# Designing a nanobody against a bacterial acylphosphatase

This site on a bacterial acylphosphatase mixes two kinds of chemistry. Along two helices and an adjoining loop, tryptophans and small nonpolar residues lie beside charged side chains of both signs. A binder has to cover the oily surface without leaving those charges in unfavorable surroundings.

No binding was measured: every structure and outcome described here came from prediction.

Target sequence: MSAAEVRLTAWVHGRVQGVGFRWWTRCRALELGLTGYAANQADGRVLVVAQGSRESGEQLLRLLQGGATPGRVDKVVADWSEASQRIAGFSER

Starting nanobody (VHH): QVKLEESGGGLVQAGGSLRLSCAASGSTFIFDSMGWFRQAPGKEREFVADINRDSSRTYYADSVKGRFTIYRDNYKNTVYLQMNSLKPEDTAVYYCNAMDYGRKAMYWGQGTQVTVSS

Folding the sequences together gives this model.
């Protein structure tokens, strides 16, 4: 992992559990060369953590917000940070 | 067995136009999403365009917005990419992608080369 990699942390609100959203997110992330995970939260949100190039992370974030997802995304709260921990692959949690 | 076949690639002068097509066969259903990614030598694969099932929503990468148009024909199970005002930086292998959300199925074509000369 290079020092140029970034970490996107995105909290996804909406009807996003039980609709294939984590699977969709994994598919798009892998094709963009991102590592991380998409995890269901007890409150009904999905947490998306993605690491890689800033460009790929921005593309994923736009896709998450754009209405192209399974279910319905109402809001995405996103934060960017340095990718300080290596993550292998992209998983659904 | 689902198969995606791209066509329409080739060599074109800067400023020119091409239309890519991607026909799906072996499917008894209409995909929830069809779209295009591209990859230039030495670069990461990047998103180009996507269109939903009934064509009510389209999405474009910033680099192609205003120049490329995605549309689909569900009767022919085919997605198209009209590429206008082509630039050398559009040179890449273009890959068709299709997804069915309920089946958790994703398919890729083998790619078609687009080369834009100056």

Numbering runs sequentially along each chain, without an antibody scheme. In the starting model, the binder's CDR3 lay across the target's Trp23 and Trp24, while Ser33, Asp50 and Asn97 made polar contacts with the target's Arg28. A script chose the substitutions, all in the binder, and each round was built on and compared with the best design so far.

## Round 1: positions 101 and 104

Glutamate in place of Tyr101 and arginine in place of Lys104 were predicted to impair binding severely. In CDR3, the tyrosine had rested against the target's Trp24, Thr69 and Pro70 and hydrogen-bonded to the Ala68 backbone, while the lysine lay along Trp23. The variant could not be placed reliably, perhaps because a carboxylate suits that largely nonpolar patch poorly.

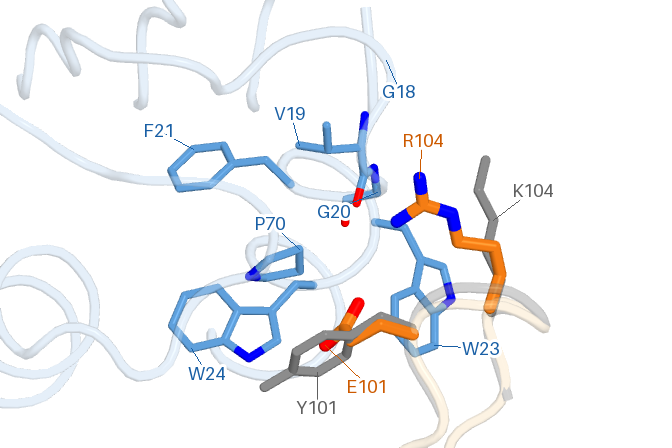
Glu101 and Arg104 laid onto the earlier pose near the target's Trp23, Trp24 and Pro70, with old side chains gray, new ones orange and target residues blue. Dashes in these pictures mark polar contacts in a single prediction; the discussion ignores those that don't recur across predictions.

## Round 2: positions 59 and 97

Histidine in place of Tyr59, with glutamate in place of Asn97, was predicted to be neutral. In CDR2, histidine kept the contact with the target's Gly66, added a hydrogen bond to its backbone and reached Ala68. In CDR3, Glu97 turned a hydrogen bond with the target's Arg28 into a salt bridge but sat near its Glu31, so repulsion may have offset the attraction. The starting design was retained.

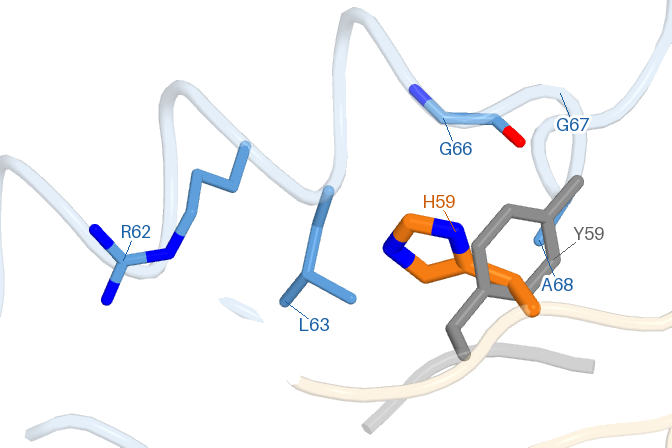
Histidine in place of Tyr59, beside the target's Gly66 and Ala68.

## Round 3: position 33

The predicted effect of phenylalanine in place of Ser33 was strongly negative. This CDR1 serine had hydrogen-bonded to the target's Arg28, and no dependable complex emerged after the change. A large ring probably crowded the space beside the arginine.

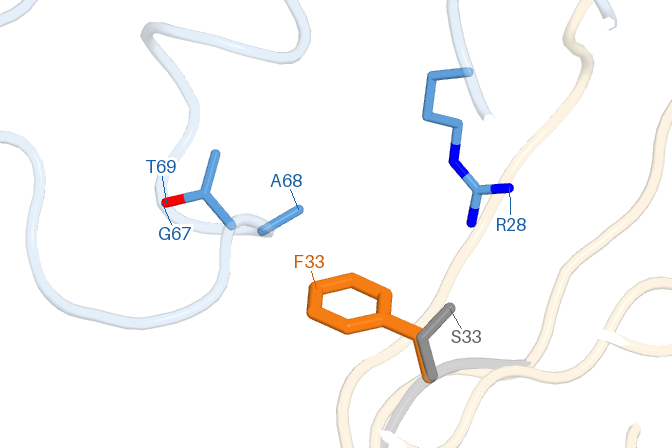
Phe33 laid onto the earlier pose, near the target's Arg28 and Ala68.

## Round 4: position 99

Tryptophan in place of Met99 brought a large predicted loss. The CDR3 methionine had nestled among the target's Trp23, Trp24, Cys27 and Arg28, whereas the variant's placement was uncertain. A flexible chain can presumably follow this helical surface in a way that a broad, rigid indole cannot.

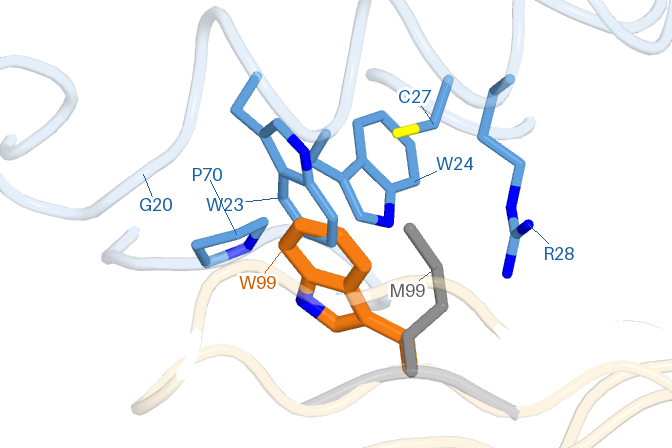
Trp99 laid onto the earlier pose, among the target's Trp23, Trp24, Cys27 and Arg28.

## Round 5: positions 99, 101 and 104

Alanine in place of Met99, leucine in place of Tyr101 and serine in place of Lys104 were predicted to be highly deleterious. Each shrank a side chain that had covered the target's Trp23 or Trp24. No trustworthy pose remained, which suggested that too much nonpolar contact had been removed.

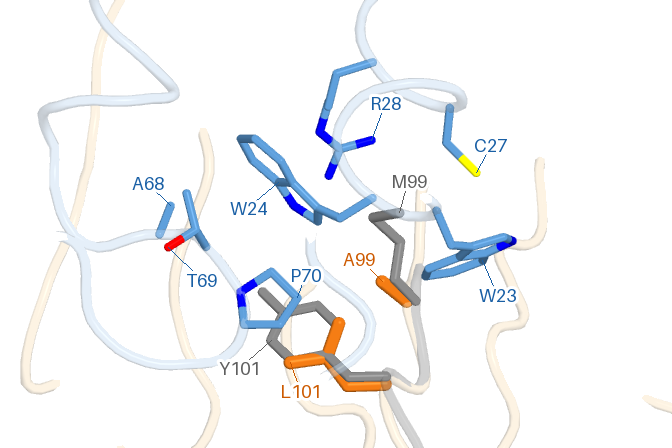
Leu101 and Ala99 laid onto the earlier pose, by the target's Trp23, Trp24 and Pro70.

## Round 6: positions 99 and 104

With phenylalanine in place of both Met99 and Lys104, the predicted effect was sharply negative. Both original chains had touched the target's Trp23, and the rings produced no well-defined complex. Aromatic residues can pair well with tryptophan, but these may have had the wrong shape for the available space.

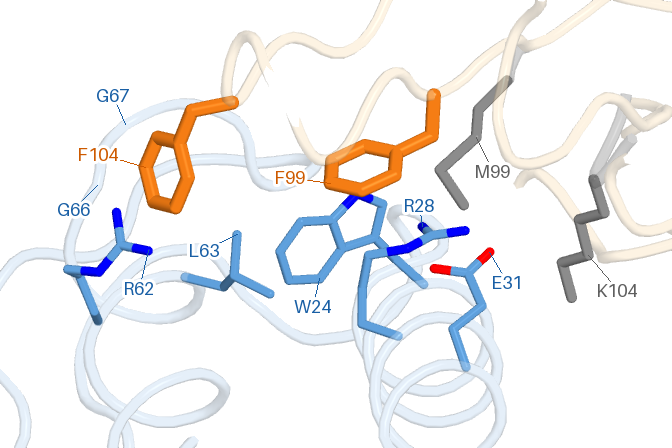
Phenylalanine in place of Met99 and Lys104, shown with target residues including Trp24, Arg28 and Leu63.

## Round 7: positions 100 and 104

Threonine in place of Asp100 and histidine in place of Lys104 were predicted to impair binding. The CDR3 aspartate had only grazed the target's Trp23, while the lysine had lain against it. The new pose was unreliable; histidine may have been a poor substitute for lysine's long hydrocarbon stem.

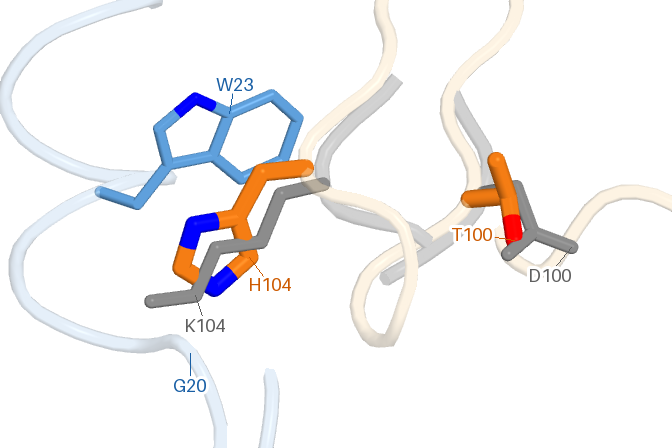
His104 and Thr100, shown with the target's Gly20 and Trp23.

## Round 8: position 59

Methionine in place of Tyr59 was predicted to improve binding. Tyrosine had leaned on the target's Gly66, and methionine extended that contact to Arg62 and Leu63. Its pliable, nonpolar chain seemed to fit the end of this helix more closely. The variant became the best design so far.

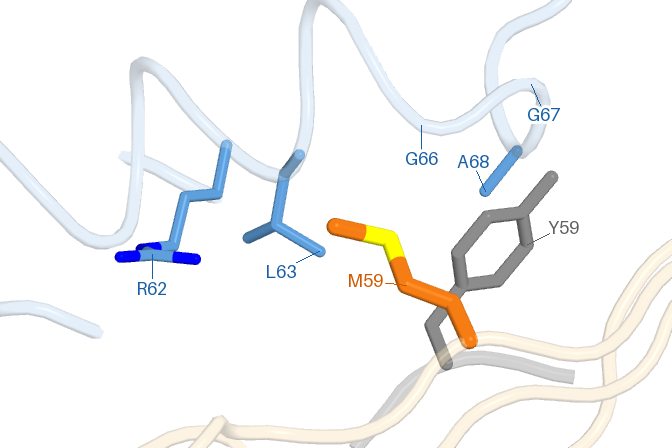
Methionine in place of Tyr59, beside the target's Arg62, Leu63 and Gly66.

## Round 9: positions 33, 101 and 106

Alanine in place of Ser33, phenylalanine in place of Tyr101 and alanine in place of Met106 gave a predicted gain. Phe101 lacked tyrosine's hydrogen bond to the target's Ala68 backbone, but settled against that residue as well as Trp24, Thr69 and Pro70. Position 33, by now only skimming the target's Arg28, was left with a faint contact to Ala68. In CDR3, Ala106 gave up most of methionine's contact with the target's Trp23 and Cys27.

The binder's Asn52 also met the target's Ala68, and Lys104 gained a backbone hydrogen bond to Trp23. Smaller side chains may have let the loops seat better, though no single substitution could be credited. All three were carried forward.

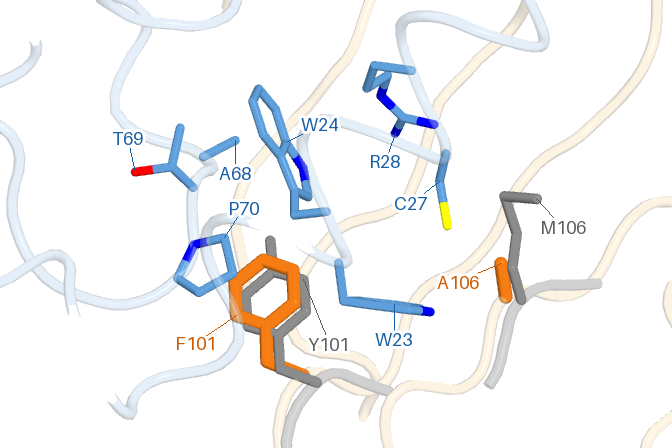
Phe101 and Ala106, shown with the target's Trp23, Trp24, Cys27 and Pro70.

## Round 10: positions 101 and 104

Methionine in place of Phe101 and tryptophan in place of Lys104 were predicted to be very deleterious. The pair removed the ring from the target's Trp24 and Pro70 and added bulk beside Trp23. Either could explain why the model found no convincing arrangement.

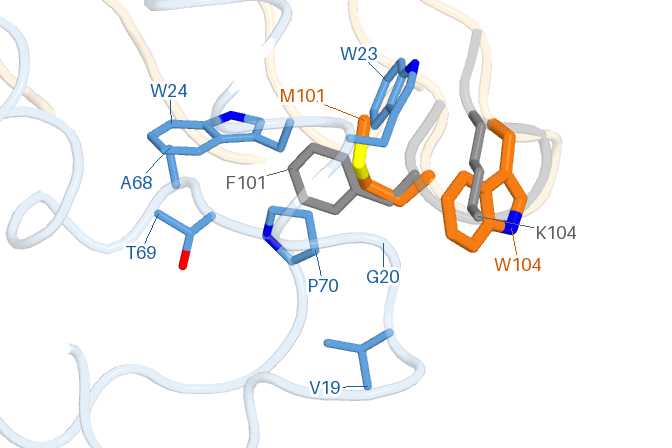
Met101 and Trp104 laid onto the earlier pose, near the target's Trp23, Trp24 and Pro70.

## Round 11: positions 59 and 101

Tyrosine in place of both Met59 and Phe101 led to a large predicted loss. Tyr59 touched the target's Gly66 but no longer Arg62, and Tyr101 regained its hydrogen bond to the Ala68 backbone. The binder also lost Lys104's backbone hydrogen bond to Trp23 and a salt bridge from its Arg45 to the target's Glu31. Since both alanines remained, their presence alone was apparently not enough to sustain the earlier gains.

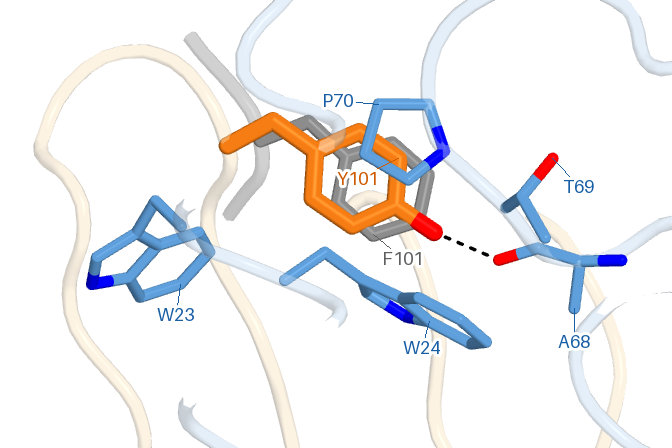
Tyrosine in place of Phe101, beside the target's Trp24, Ala68 and Pro70.

## Round 12: positions 50, 100 and 101

The predicted effect of glycine in place of Asp50, with serine in place of both Asp100 and Phe101, was strongly negative. Both aspartates, in CDR2 and CDR3 respectively, had made only slight contacts in the preceding model. Stripping the ring from the target's Trp24 and Pro70 was thus the likeliest reason that the pose became uncertain.

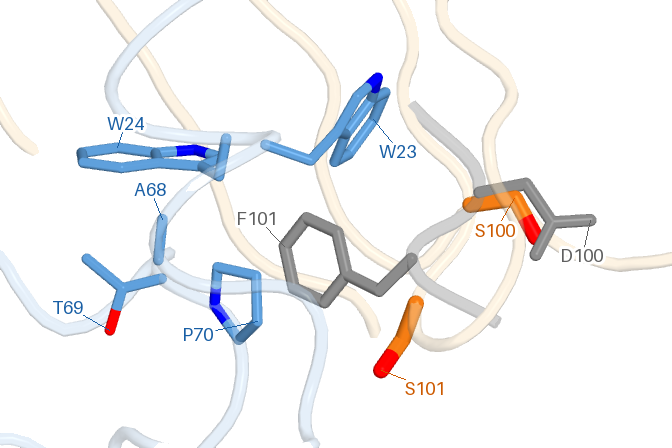
Ser101 and Ser100 laid onto the earlier pose, near the target's Trp23, Trp24 and Pro70.

## Round 13: position 57

Serine in place of Arg57 was predicted to impair binding. The CDR2 arginine had rested on the target's Gly67, whereas the variant adopted a different pose in which serine just brushed Arg72. The long side chain may have helped hold the binder against this loop.

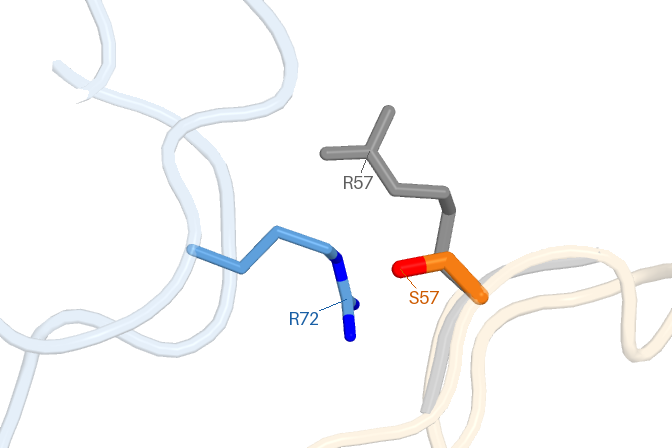
Serine in place of Arg57 near the target's Arg72, with the old binder laid onto the new pose.

## Round 14: positions 52, 97 and 104

Aspartate in place of Asn52, serine in place of Asn97 and arginine in place of Lys104 produced a heavy predicted loss. These positions had contacted the target's Ala68, Arg28 and Trp23, respectively, and the variant could not be docked with confidence. A charge against the alanine may have been costly, or serine may have been too short to reach Arg28.

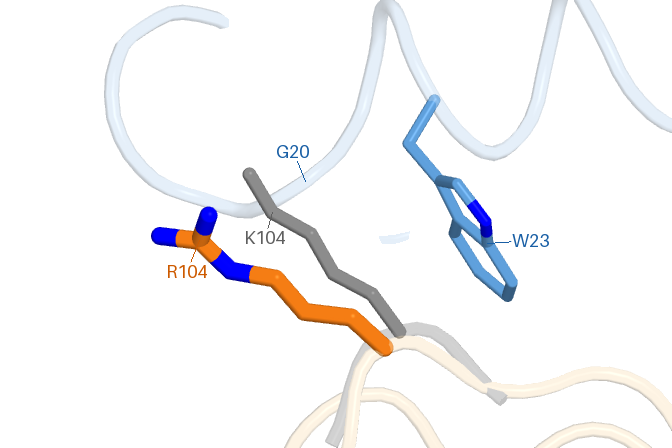
Arg104 laid onto the earlier pose, beside the target's Gly20 and Trp23.

## Round 15: positions 97 and 101

Arginine in place of Asn97 and aspartate in place of Phe101 were predicted to impair binding greatly. In the earlier pose, the first would have confronted the target's Arg28 with a like charge, and the second would have pressed a carboxylate against Trp24 and Pro70. Either mismatch could account for the lack of a reliable complex.

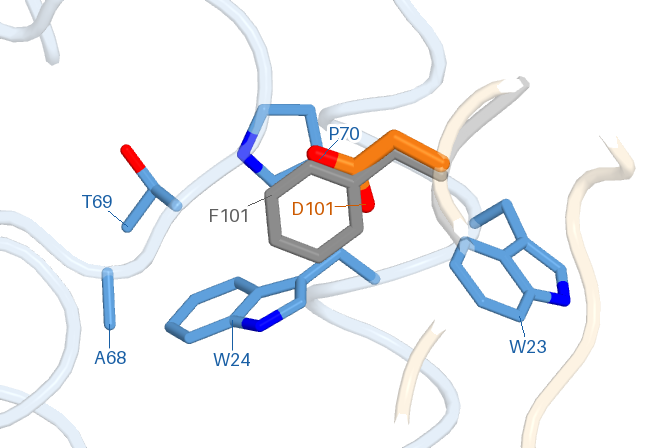
Asp101 laid onto the earlier pose, near the target's Trp24, Thr69 and Pro70.

## Round 16: positions 57, 101 and 106

Glutamate in place of Arg57, alanine in place of Phe101 and asparagine in place of Ala106 were predicted to be strongly deleterious. The first two removed side chains that had covered the target's Gly67 and its Trp24 patch, while the third put a polar group near Trp23. The pose was unresolved, plausibly because the binder lost support on both sides of the target's loop.

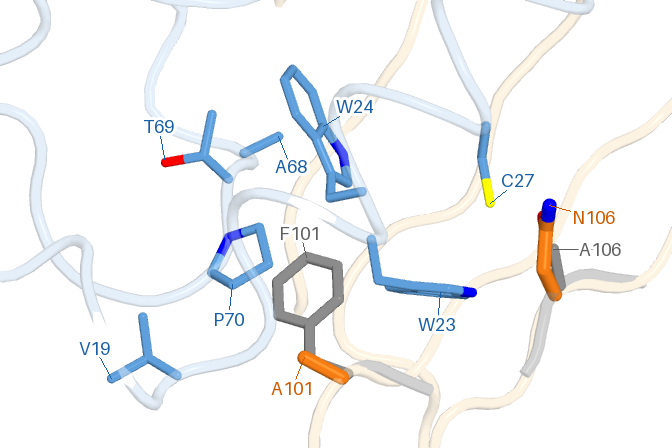
Ala101 and Asn106 laid onto the earlier pose, near the target's Trp23, Trp24 and Cys27.

## Round 17: positions 59, 100 and 105

With isoleucine in place of Met59, glycine in place of Asp100 and isoleucine in place of Ala105, the predicted loss was large. Met59 had contacted the target's Arg62 and Gly66, while the CDR3 residues had scarcely reached Trp23. No credible pose was found. Branching at 59 or an altered CDR3 shape could have been responsible, but the contacts did not settle which.

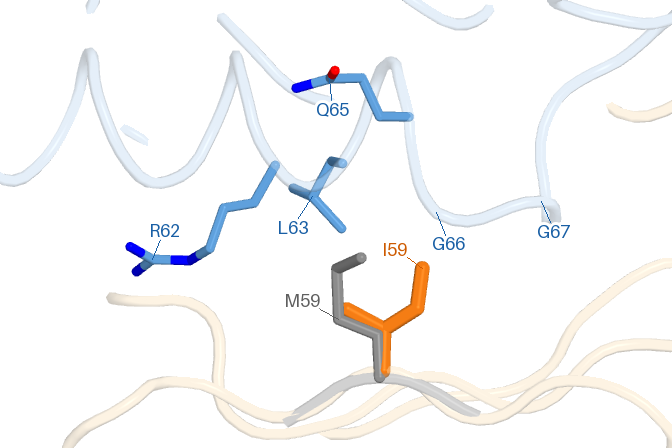
Ile59 laid onto the earlier pose, beside the target's Arg62, Leu63 and Gly66.

## Round 18: position 104

Arginine in place of Lys104 was predicted to be neutral. It preserved both the contact and the backbone hydrogen bond with the target's Trp23, although the binder's Arg45 lost its salt bridge to Glu31. This tolerance suggested that the accompanying substitutions drove the losses in rounds 1 and 14. Lysine was kept.

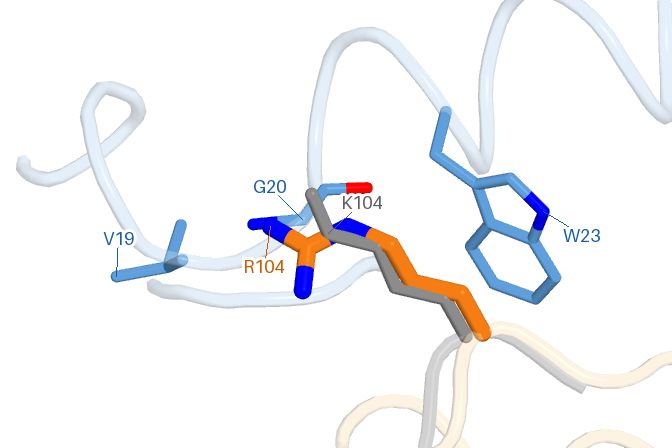
Arginine in place of Lys104, beside the target's Gly20 and Trp23.

## Round 19: positions 52 and 97

Isoleucine in place of Asn52 and aspartate in place of Asn97 were predicted to be beneficial. In CDR2, Ile52 met the target's Ala68 with a nonpolar side chain. Asp97 replaced the hydrogen bond to the target's Arg28 with a salt bridge, although it lay near Glu31 and the binder's Arg45 lost its bridge to that glutamate. Glu97 had made similar contacts in the neutral round 2, so the charge could not be assumed to explain the gain. Both substitutions were kept.

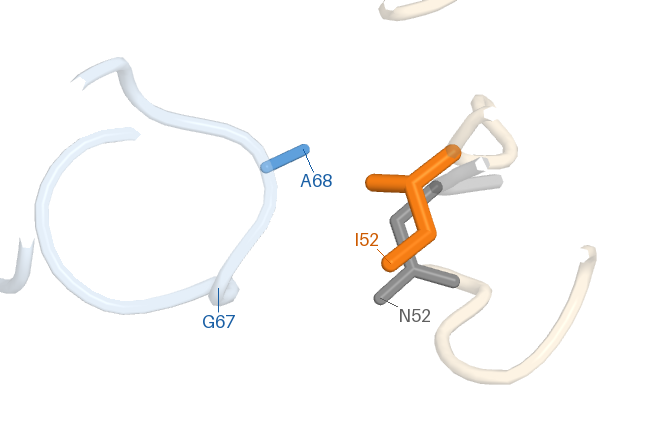
Isoleucine in place of Asn52, beside the target's Gly67 and Ala68.

## The resulting design

The round 19 variant was the best overall, with a confidently modelled interface and much better predicted binding than the start. It carried Ala33, Ile52, Met59, Asp97, Phe101 and Ala106.

Final sequence: QVKLEESGGGLVQAGGSLRLSCAASGSTFIFDAMGWFRQAPGKEREFVADIIRDSSRTMYADSVKGRFTIYRDNYKNTVYLQMNSLKPEDTAVYYCDAMDFGRKAAYWGQGTQVTVSS

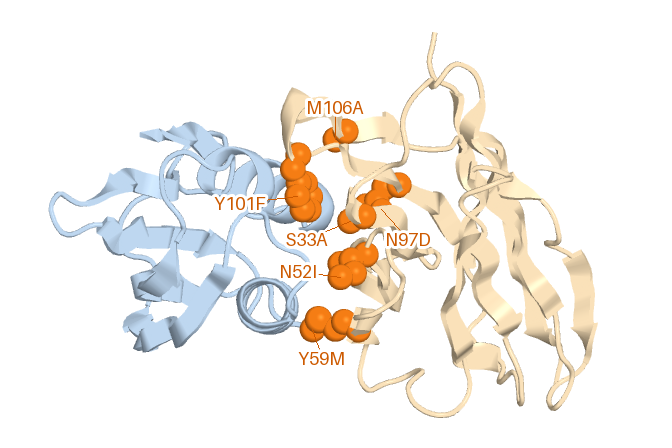
The whole final complex, with the target pale blue, the binder pale orange and side chains that differ from the start as orange spheres.

## What this target wants from a binder

The predictions favored a close-fitting CDR3 over the target's Trp23 and Trp24: flexible methionine at 99, phenylalanine at 101 and a long lysine or arginine at 104. Around the target's Arg28, the favored design placed aspartates at 50 and 97 and kept position 33 small.

Along the target's stretch from Arg62 to Ala68, the models preferred methionine at 59 and arginine at 57, with isoleucine at 52 supported only in combination with Asp97. Framework contacts, never varied, completed the interface. The binder's Phe37 and Trp108 lay against the target's Glu31, Phe47 against Leu63, and Asp62 paired with the target's Arg62.

The clearest things to avoid, by prediction, were phenylalanine at 33, tryptophan at 99 and serine at 57, each tested alone. Every variant without an aromatic ring at 101, or with a ring at 104, also fared poorly, though always alongside other substitutions.